The target was the Tetracyclin repressor-like C-terminal domain-containing protein from Cellulomonas uda.

Target sequence: MTRARLDVASVTAWWRVFLTKPGHVDQLDAIGGPRRAHRLADQIRVVAVNAEGPTAATQLRAAGEALLVSAWLRATRRGAPGGAPTPPVGFDVAVTALAGLYLIDEAFRLIAEGSTRDTS

Starting nanobody: EVQLQASGGGLVQAGGSLRLSCAASGRTSRIFTMAWFRQAPGKEREFVTAIRWRIGIASYTDSVKGRFTISRDNAKNTVYLEMNSLKPEDTAVYYCATATTGFLGFKYSEGDMDYWGQGTQVTVSS

Computed backbone of the complex, before any changes:
Amino acid sequence: MTRARLDVASVTAWWRVFLTKPGHVDQLDAIGGPRRAHRLADQIRVVAVNAEGPTAATQLRAAGEALLVSAWLRATRRGAPGGAPTPPVGFDVAVTALAGLYLIDEAFRLIAEGSTRDTS
Amino acid sequence: EVQLQASGGGLVQAGGSLRLSCAASGRTSRIFTMAWFRQAPGKEREFVTAIRWRIGIASYTDSVKGRFTISRDNAKNTVYLEMNSLKPEDTAVYYCATATTGFLGFKYSEGDMDYWGQGTQVTVSS
């Protein structure tokens, strides 16, 4: 990934690939990752939304995206120019990324609940 | 009120493949997770796989890892279960289910699910 690829969509896709690998899911589970990620997401949700700003969904999405980018930056080991290694990822860093995804999921839920239309 | 319709079951030989579908309708905006469970004769219903509806993260029980793949089609409110390298031990009634709560582990029990579809029979002959 080059400097031009630090967009949120590419980082999010990278984390989704990482988090869908069976061995990685099991290792996250072993350290209590989902519960830890949920606690972190709750802490951030409480401070990330204010009444003066955009919708709660917009603010939660922005907070979640910031966590994904921060986690991705920590996960990548300062890729060497010309031969950037595959990023090694400690599972504590993956907890931060999972928290980011939880905040984005909550944002999408709020958008869906704000709609007056359900599929039927 | 989410309605789920599972389909695609059948009889296959060991080593064969099947694709199950679960179509969701009703208040689908409330879905956080779609899951597949299965129940073999004389056994309790067990978790097989789940996918987070919007963010696409999937999980699997150990016995199906590498053989089963769950996927979603957001446009059709449908999830699929591709079952490959089927074994006689996979014989069961397969149920799809949804969780509408936000608590998020990777694996689920029956009590975590809010809505259930009718089952579809999968039979794997030796």
């Amino acid at each position: 990934m080059t400097r031009a690829r630090l967009d949120v969509a590419s980082v999010t896709a990278w984390w989704r690939v990482f988090l869908t690998k069976p061995g990685h899911v099991d290792q996250l589970d072993a350290i209590g990752g989902p519960r830890r990620a949920h606690r972190l997401a709750d802490q951030i949700r409480v401070v990330a939304v204010n009444a003066e700003g955009p919708t709660a969904a917009t603010q939660l999405r922005a907070a979640g995206e910031a966590l994904l980018v921060s986690a991705w930056l920590r996960a990548t080991r300062r890729g060497a120019p010309g031969g950037a290694p595959t990023p090694p990822v400690g599972f504590d860093v993956a907890v931060t990324a999972l928290a980011g995804l939880y905040l984005i999921d909550e944002a999408f839920r709020l958008i869906a609940e704000g709609s007056t239309r359900d599929t039927s | 009120e989410v309605q789920l319709q599972a389909s695609g079951g059948g009889l296959v030989q060991a080593g064969g493949s099947l694709r199950l579908s679960c179509a969701a309708s009703g208040r689908t905006s409330r879905i956080f997770t779609m899951a597949w469970f299965r129940q073999a004769p004389g056994k309790e219903r067990e978790f097989v796989t789940a996918i987070r509806w919007r963010i696409g993260i999937a999980s699997y029980t150990d016995s199906v890892k590498g053989r089963f793949t769950i996927s979603r089609d957001n446009a059709k409110n449908t999830v699929y279960l591709e079952m490959n390298s089927l074994k006689p031990e996979d014989t069961a009634v397969y149920y799809c289910a949804t969780a509408t709560t936000g608590f998020l582990g990777f694996k689920y029990s029956e009590g975590d699910m809010d809505y259930w579809g009718q089952g579809t029979q999968v039979t794997v002959s030796s």

The structures and binding effects described here may be plausible, but all were computed rather than measured.

The first variant was T33→S/F106→Y (residues are numbered sequentially along each chain). In CDR1, T33 had no consistent partner, while F106 in CDR3 sat against the target's V25, L28, P34 and L98. Predicted binding was weaker, and the complex could not be modelled confidently. A hydroxyl probably suited that nonpolar patch poorly, though the serine may have contributed.

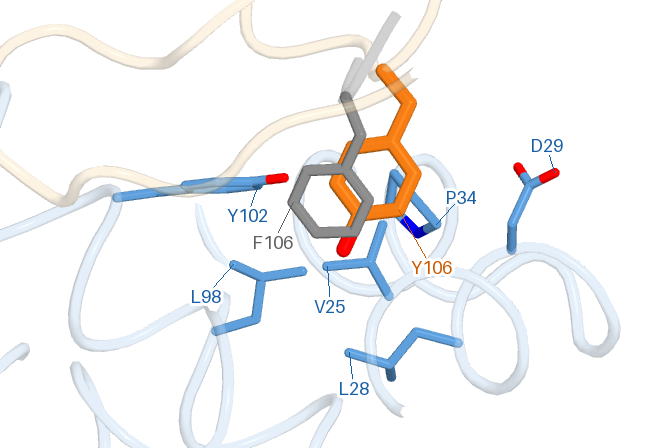
F106→Y, with the old side chain in gray, the new one in orange, and target residues V25, L28, D29, P34, L98 and Y102 in blue. Only one of the repeated predictions is pictured each time, with dashes for its possible hydrogen bonds; the discussion ignores those that don't recur across predictions.

R54→S shortened a CDR2 arginine that lay against the target's F108 and R109. This was predicted to be harmful. No reliable binding mode emerged, perhaps because serine was too short to cover the same helical surface.

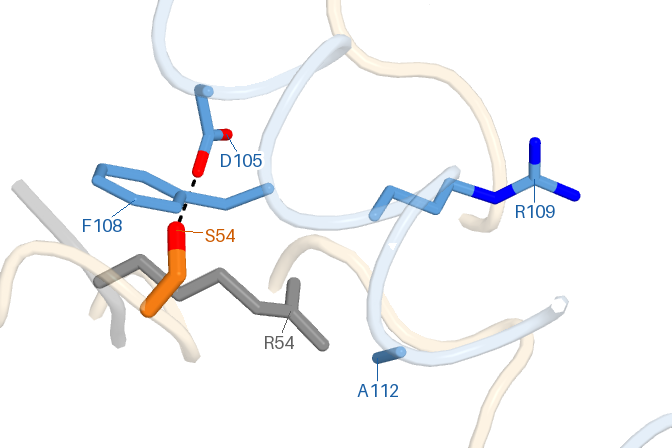
R54→S beside target residues D105, F108, R109 and A112.

G26→N/T28→R changed CDR1 positions with no lasting hold on the target. The variant was predicted to bind worse, and its placement was uncertain. The contacts did not explain this, although replacing glycine can restrict a loop's shape.

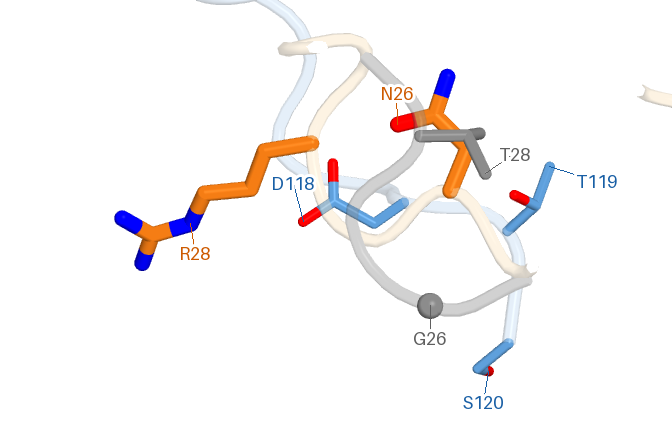
G26→N/T28→R laid onto the parent's pose, with target residues D118, T119 and S120.

L104→Y replaced a CDR3 leucine that rested on the target's Y102 and hydrogen-bonded to it through the backbone. Predicted affinity was about the same, so the starting design remained the parent. The tyrosine kept the hydrogen bond but leaned on target H38 instead, apparently an even trade.

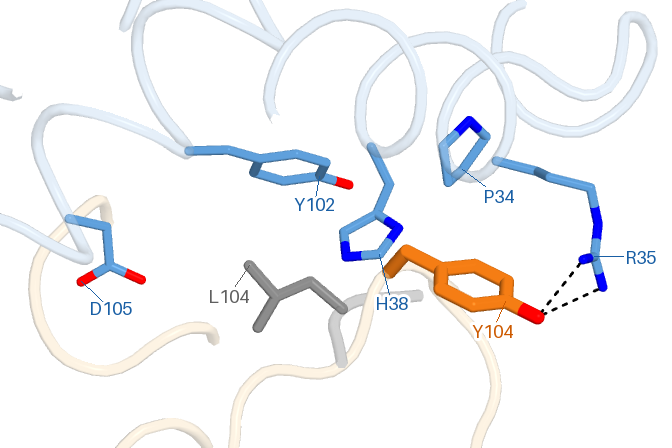
L104→Y among target residues P34, R35, H38 and Y102.

In T28→H/R30→K, the threonine had no regular contact and the arginine only grazed target E113. The pair was predicted to be harmless but offered no gain and was not kept. H28 stayed free, K30 brushed target R109 and E113, and binder I55 lost its packing against target D105. Keeping a positive charge at the rim probably changed little.

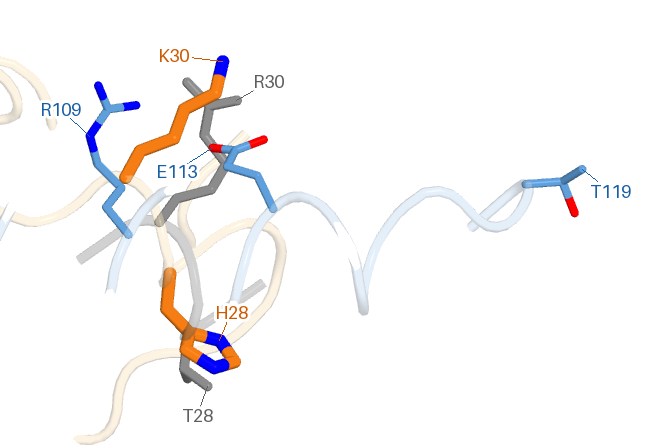
T28→H/R30→K with target residues R109, E113 and T119.

S29→L enlarged a CDR1 serine that skimmed the target's A112 and E113. Predicted binding was essentially unchanged, and the parent stayed. Leucine only grazed A112, presumably burying too little surface to matter.

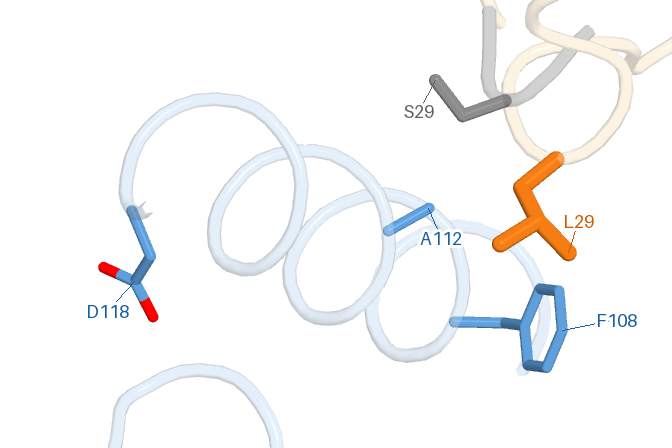
S29→L with target residues F108, A112 and D118.

F103→H/L104→P altered CDR3, where F103 lightly touched target R35 and L104 held target Y102. This variant was predicted to bind better and became the parent. H103 had no persistent partner, but P104 packed against the target's R35 and H38 and formed a backbone-to-backbone hydrogen bond with R35. Proline may have stiffened the loop in a useful shape, though neither substitution was tested alone.

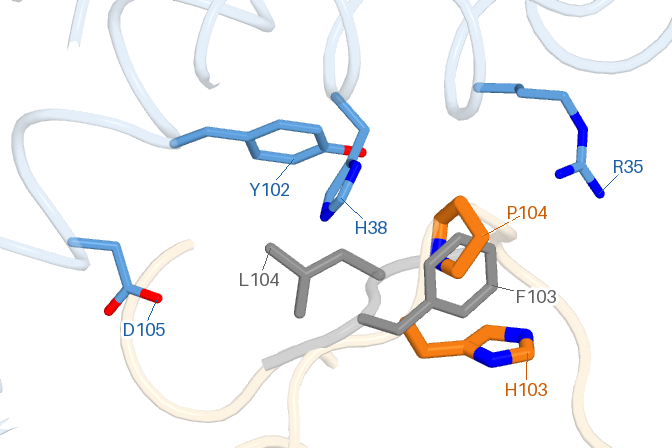
F103→H/L104→P beside target residues R35, H38, Y102 and D105.

R52→D reversed the charge of a CDR2 residue that lay on target Y102 and formed a salt bridge with target D105. Predicted affinity was higher, and the substitution was carried forward. D52 itself made no stable contact. Elsewhere, binder R30 gained a backbone hydrogen bond to target R109 and binder F106 reached target D29, while binder I55 lost its bond to target R16 and its packing on D105. Removing the bulky arginine may have let the loops settle better, outweighing the lost salt bridge.

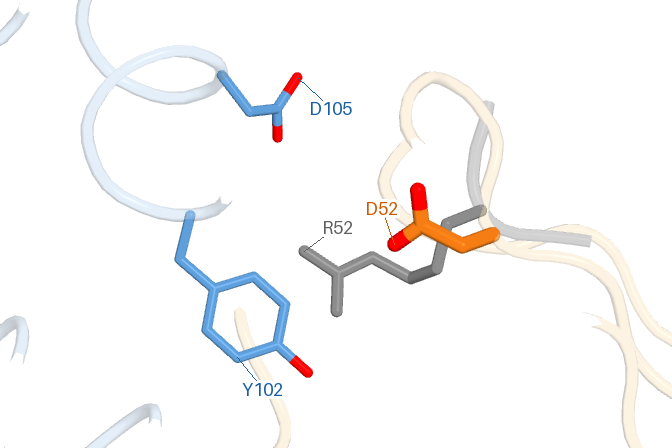
R52→D with target residues Y102 and D105.

H103→L/P104→F replaced a histidine that grazed target H38 and the proline resting on target R35. Predicted binding was far weaker, with no convincing docked arrangement. Since tyrosine had been tolerated at 104 in the starting design, aromatic bulk alone seemed an incomplete explanation. This parent may have depended on the proline's geometry, the histidine, or both.

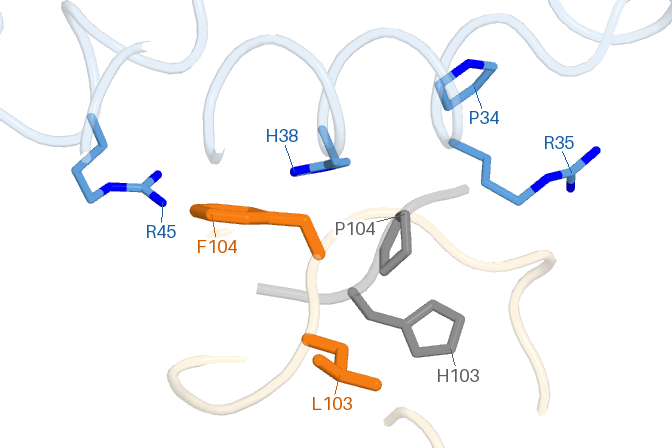
H103→L/P104→F laid onto the parent's pose, with target residues P34, R35, H38 and R45.

I57→N/G105→D changed a CDR2 isoleucine seated against target L19 and V25, plus a CDR3 glycine just touching target P34. The pair was expected to hurt badly, and the nanobody could not be placed reliably. Asparagine probably matched the hydrophobic patch poorly, and aspartate may have been repelled by target D29, but their effects could not be separated.

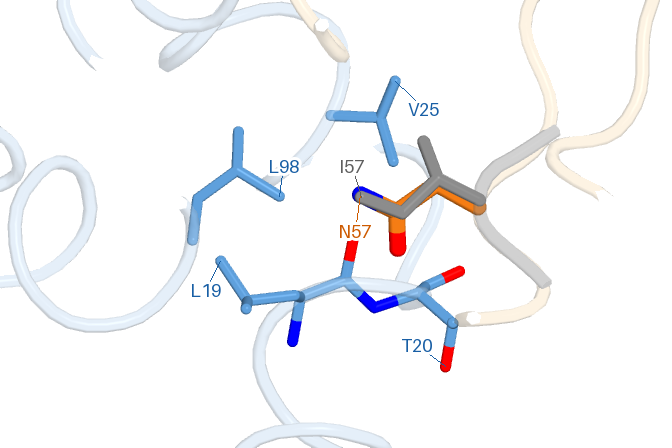
I57→N laid onto the parent's pose, with target residues L19, T20, V25 and L98.

S59→G removed a CDR2 side chain that had no sustained target contact. The variant was predicted to bind worse. Binder R30 and T100 lost backbone hydrogen bonds to target R109. In exchange, R30 formed a salt bridge with target E113, and binder H103 and P104 packed against target H38 and Y102, respectively. Glycine may have loosened the support for the loops, though the contacts gave no direct explanation.

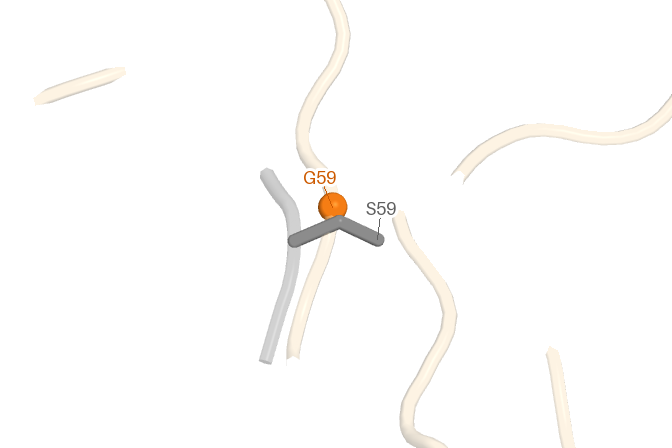
S59→G, with no target residue close enough to draw.

H103→F/F106→L restored the original phenylalanine where histidine brushed target H38, and shrank the ring nestled among target V25, L28, D29, P34 and L98. Predicted affinity was much lower, and no trustworthy complex resulted. Leucine probably filled that site less well, although undoing H103 may also have cost something.

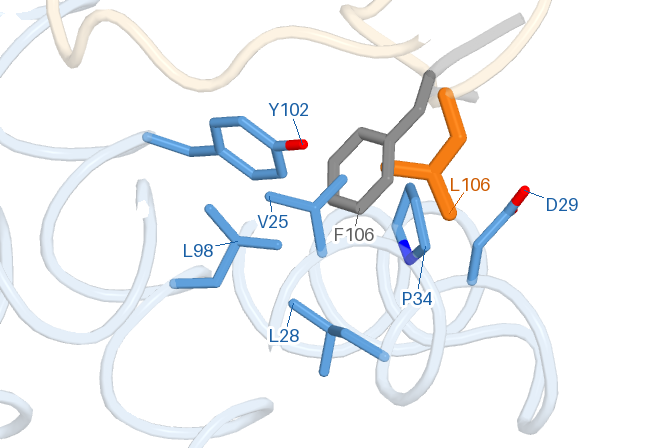
F106→L laid onto the parent's pose, with target residues V25, L28, D29, P34 and L98.

I57→Y put an aromatic ring in place of the isoleucine lying on target L19 and V25. On its own, it was predicted to be very harmful, leaving the binding mode unresolved. Together with the earlier asparagine variant, this suggested a preference for a compact, nonpolar side chain.

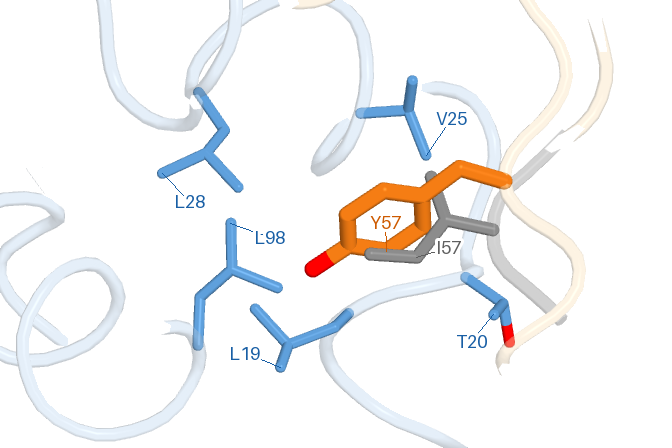
I57→Y among target residues L19, T20, V25, L28 and L98.

R30→E/I55→D introduced acids into CDR1 and CDR2. R30 had made a backbone hydrogen bond to target R109, and I55 had rested against target L101 and Y102. This variant was predicted to bind far worse and found no dependable pose. Burying a carboxylate against those hydrophobic side chains was a likely penalty, though the charge reversal at 30 could have added to it.

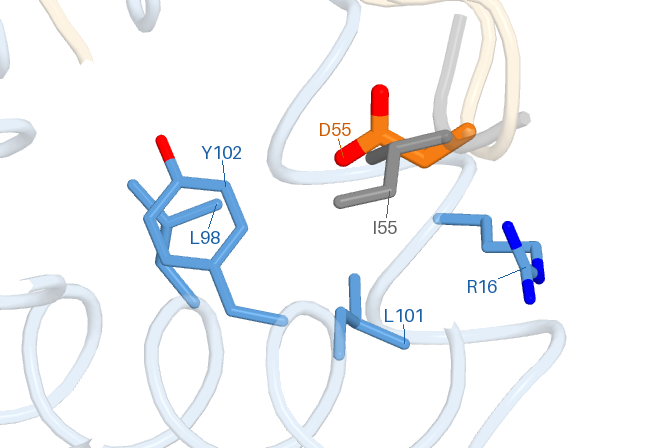
I55→D laid onto the parent's pose, with target residues R16, L98, L101 and Y102.

In I31→P/R54→L, the CDR1 isoleucine had only skimmed target R109. The arginine had packed against target D105 and F108, with a salt bridge to D105 and a backbone hydrogen bond to target R16. Predicted binding was much weaker, and the modelled complex was unreliable. Like serine earlier, leucine lacked arginine's reach and charge, a plausible cause, but proline might also have distorted CDR1.

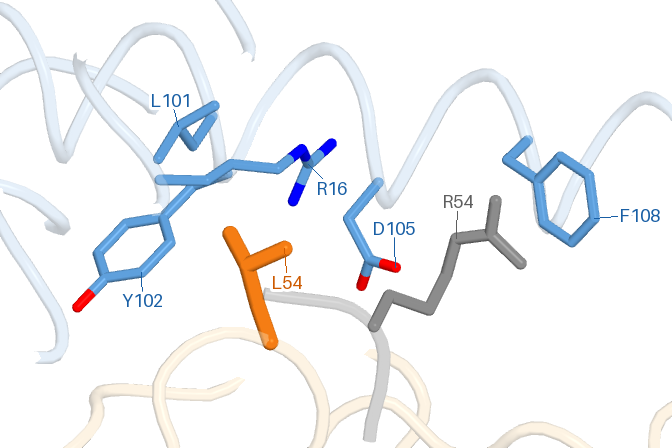
R54→L with target residues R16, L101, Y102, D105 and F108.

S29→D/G105→R replaced a serine in light contact with target R109 and A112, and the glycine grazing target P34. The pair was expected to help and was kept. Binder D29 had no steady partner, while R105 just reached the target's D29 and P34. The pose shifted: binder D52 hydrogen-bonded to target Y102, and both D52 and R54 packed against that ring. Binder R30 lost its bond to target R109, and R54 let go of target R16 and F108. A positive charge near the target's acidic D29 may have been favorable, consistent with the earlier G105→D variant, but neither substitution could be credited alone.

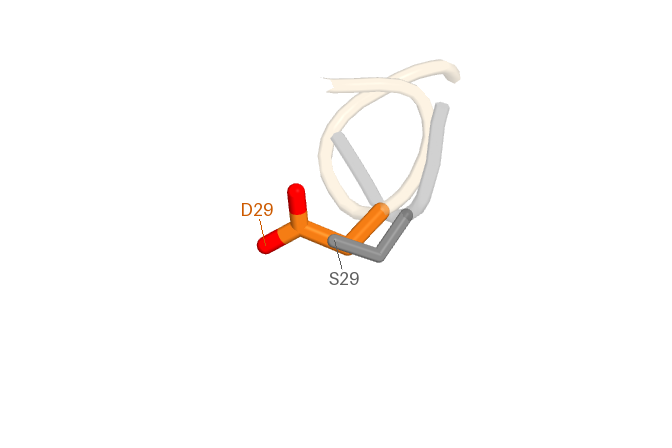
S29→D with the previous parent laid onto the new pose, and no target residue close enough to draw.

That variant was the best overall. It carried S29→D/R52→D/F103→H/L104→P/G105→R, had a confidently modelled interface, and was predicted to bind far better than the starting nanobody.

Final sequence: EVQLQASGGGLVQAGGSLRLSCAASGRTDRIFTMAWFRQAPGKEREFVTAIDWRIGIASYTDSVKGRFTISRDNAKNTVYLEMNSLKPEDTAVYYCATATTGHPRFKYSEGDMDYWGQGTQVTVSS

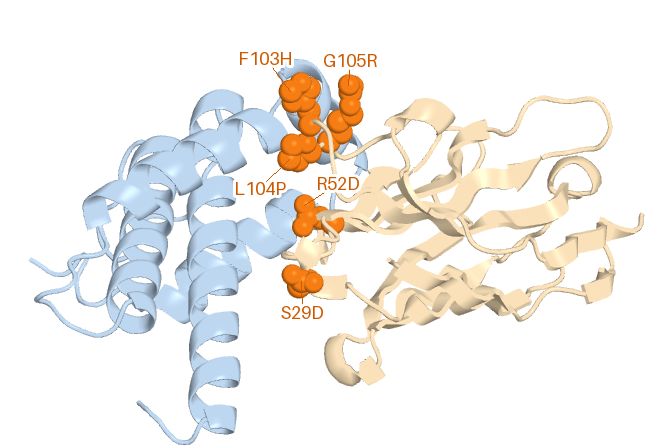
The whole final complex, with the target in pale blue, the binder in pale orange, and side chains that differ from the start as orange spheres.

Overall, the predictions favored a closely fitted hydrophobic core on the target's helices. That meant phenylalanine at binder position 106 against target V25, L28, P34 and L98, isoleucine at 57 against target L19 and V25, and isoleucine at 55 against target L101 and Y102. Around this core, they favored arginine at 54 for target D105, aspartate over arginine at 52 beside target Y102, and the H103/P104 pair against target P34, R35 and H38. Arginine at binder 105 was favored together with aspartate at 29. Binder K65 and K107 formed salt bridges with target D26, though neither was varied.

The predictions argued against polar or oversized residues in the core, a smaller side chain at 106, losing R54, and glycine at 59, with the caveat that several of these lessons came from paired substitutions. Mild changes at the CDR1 rim made little predicted difference, but a lack of target contacts did not make a position safe to change.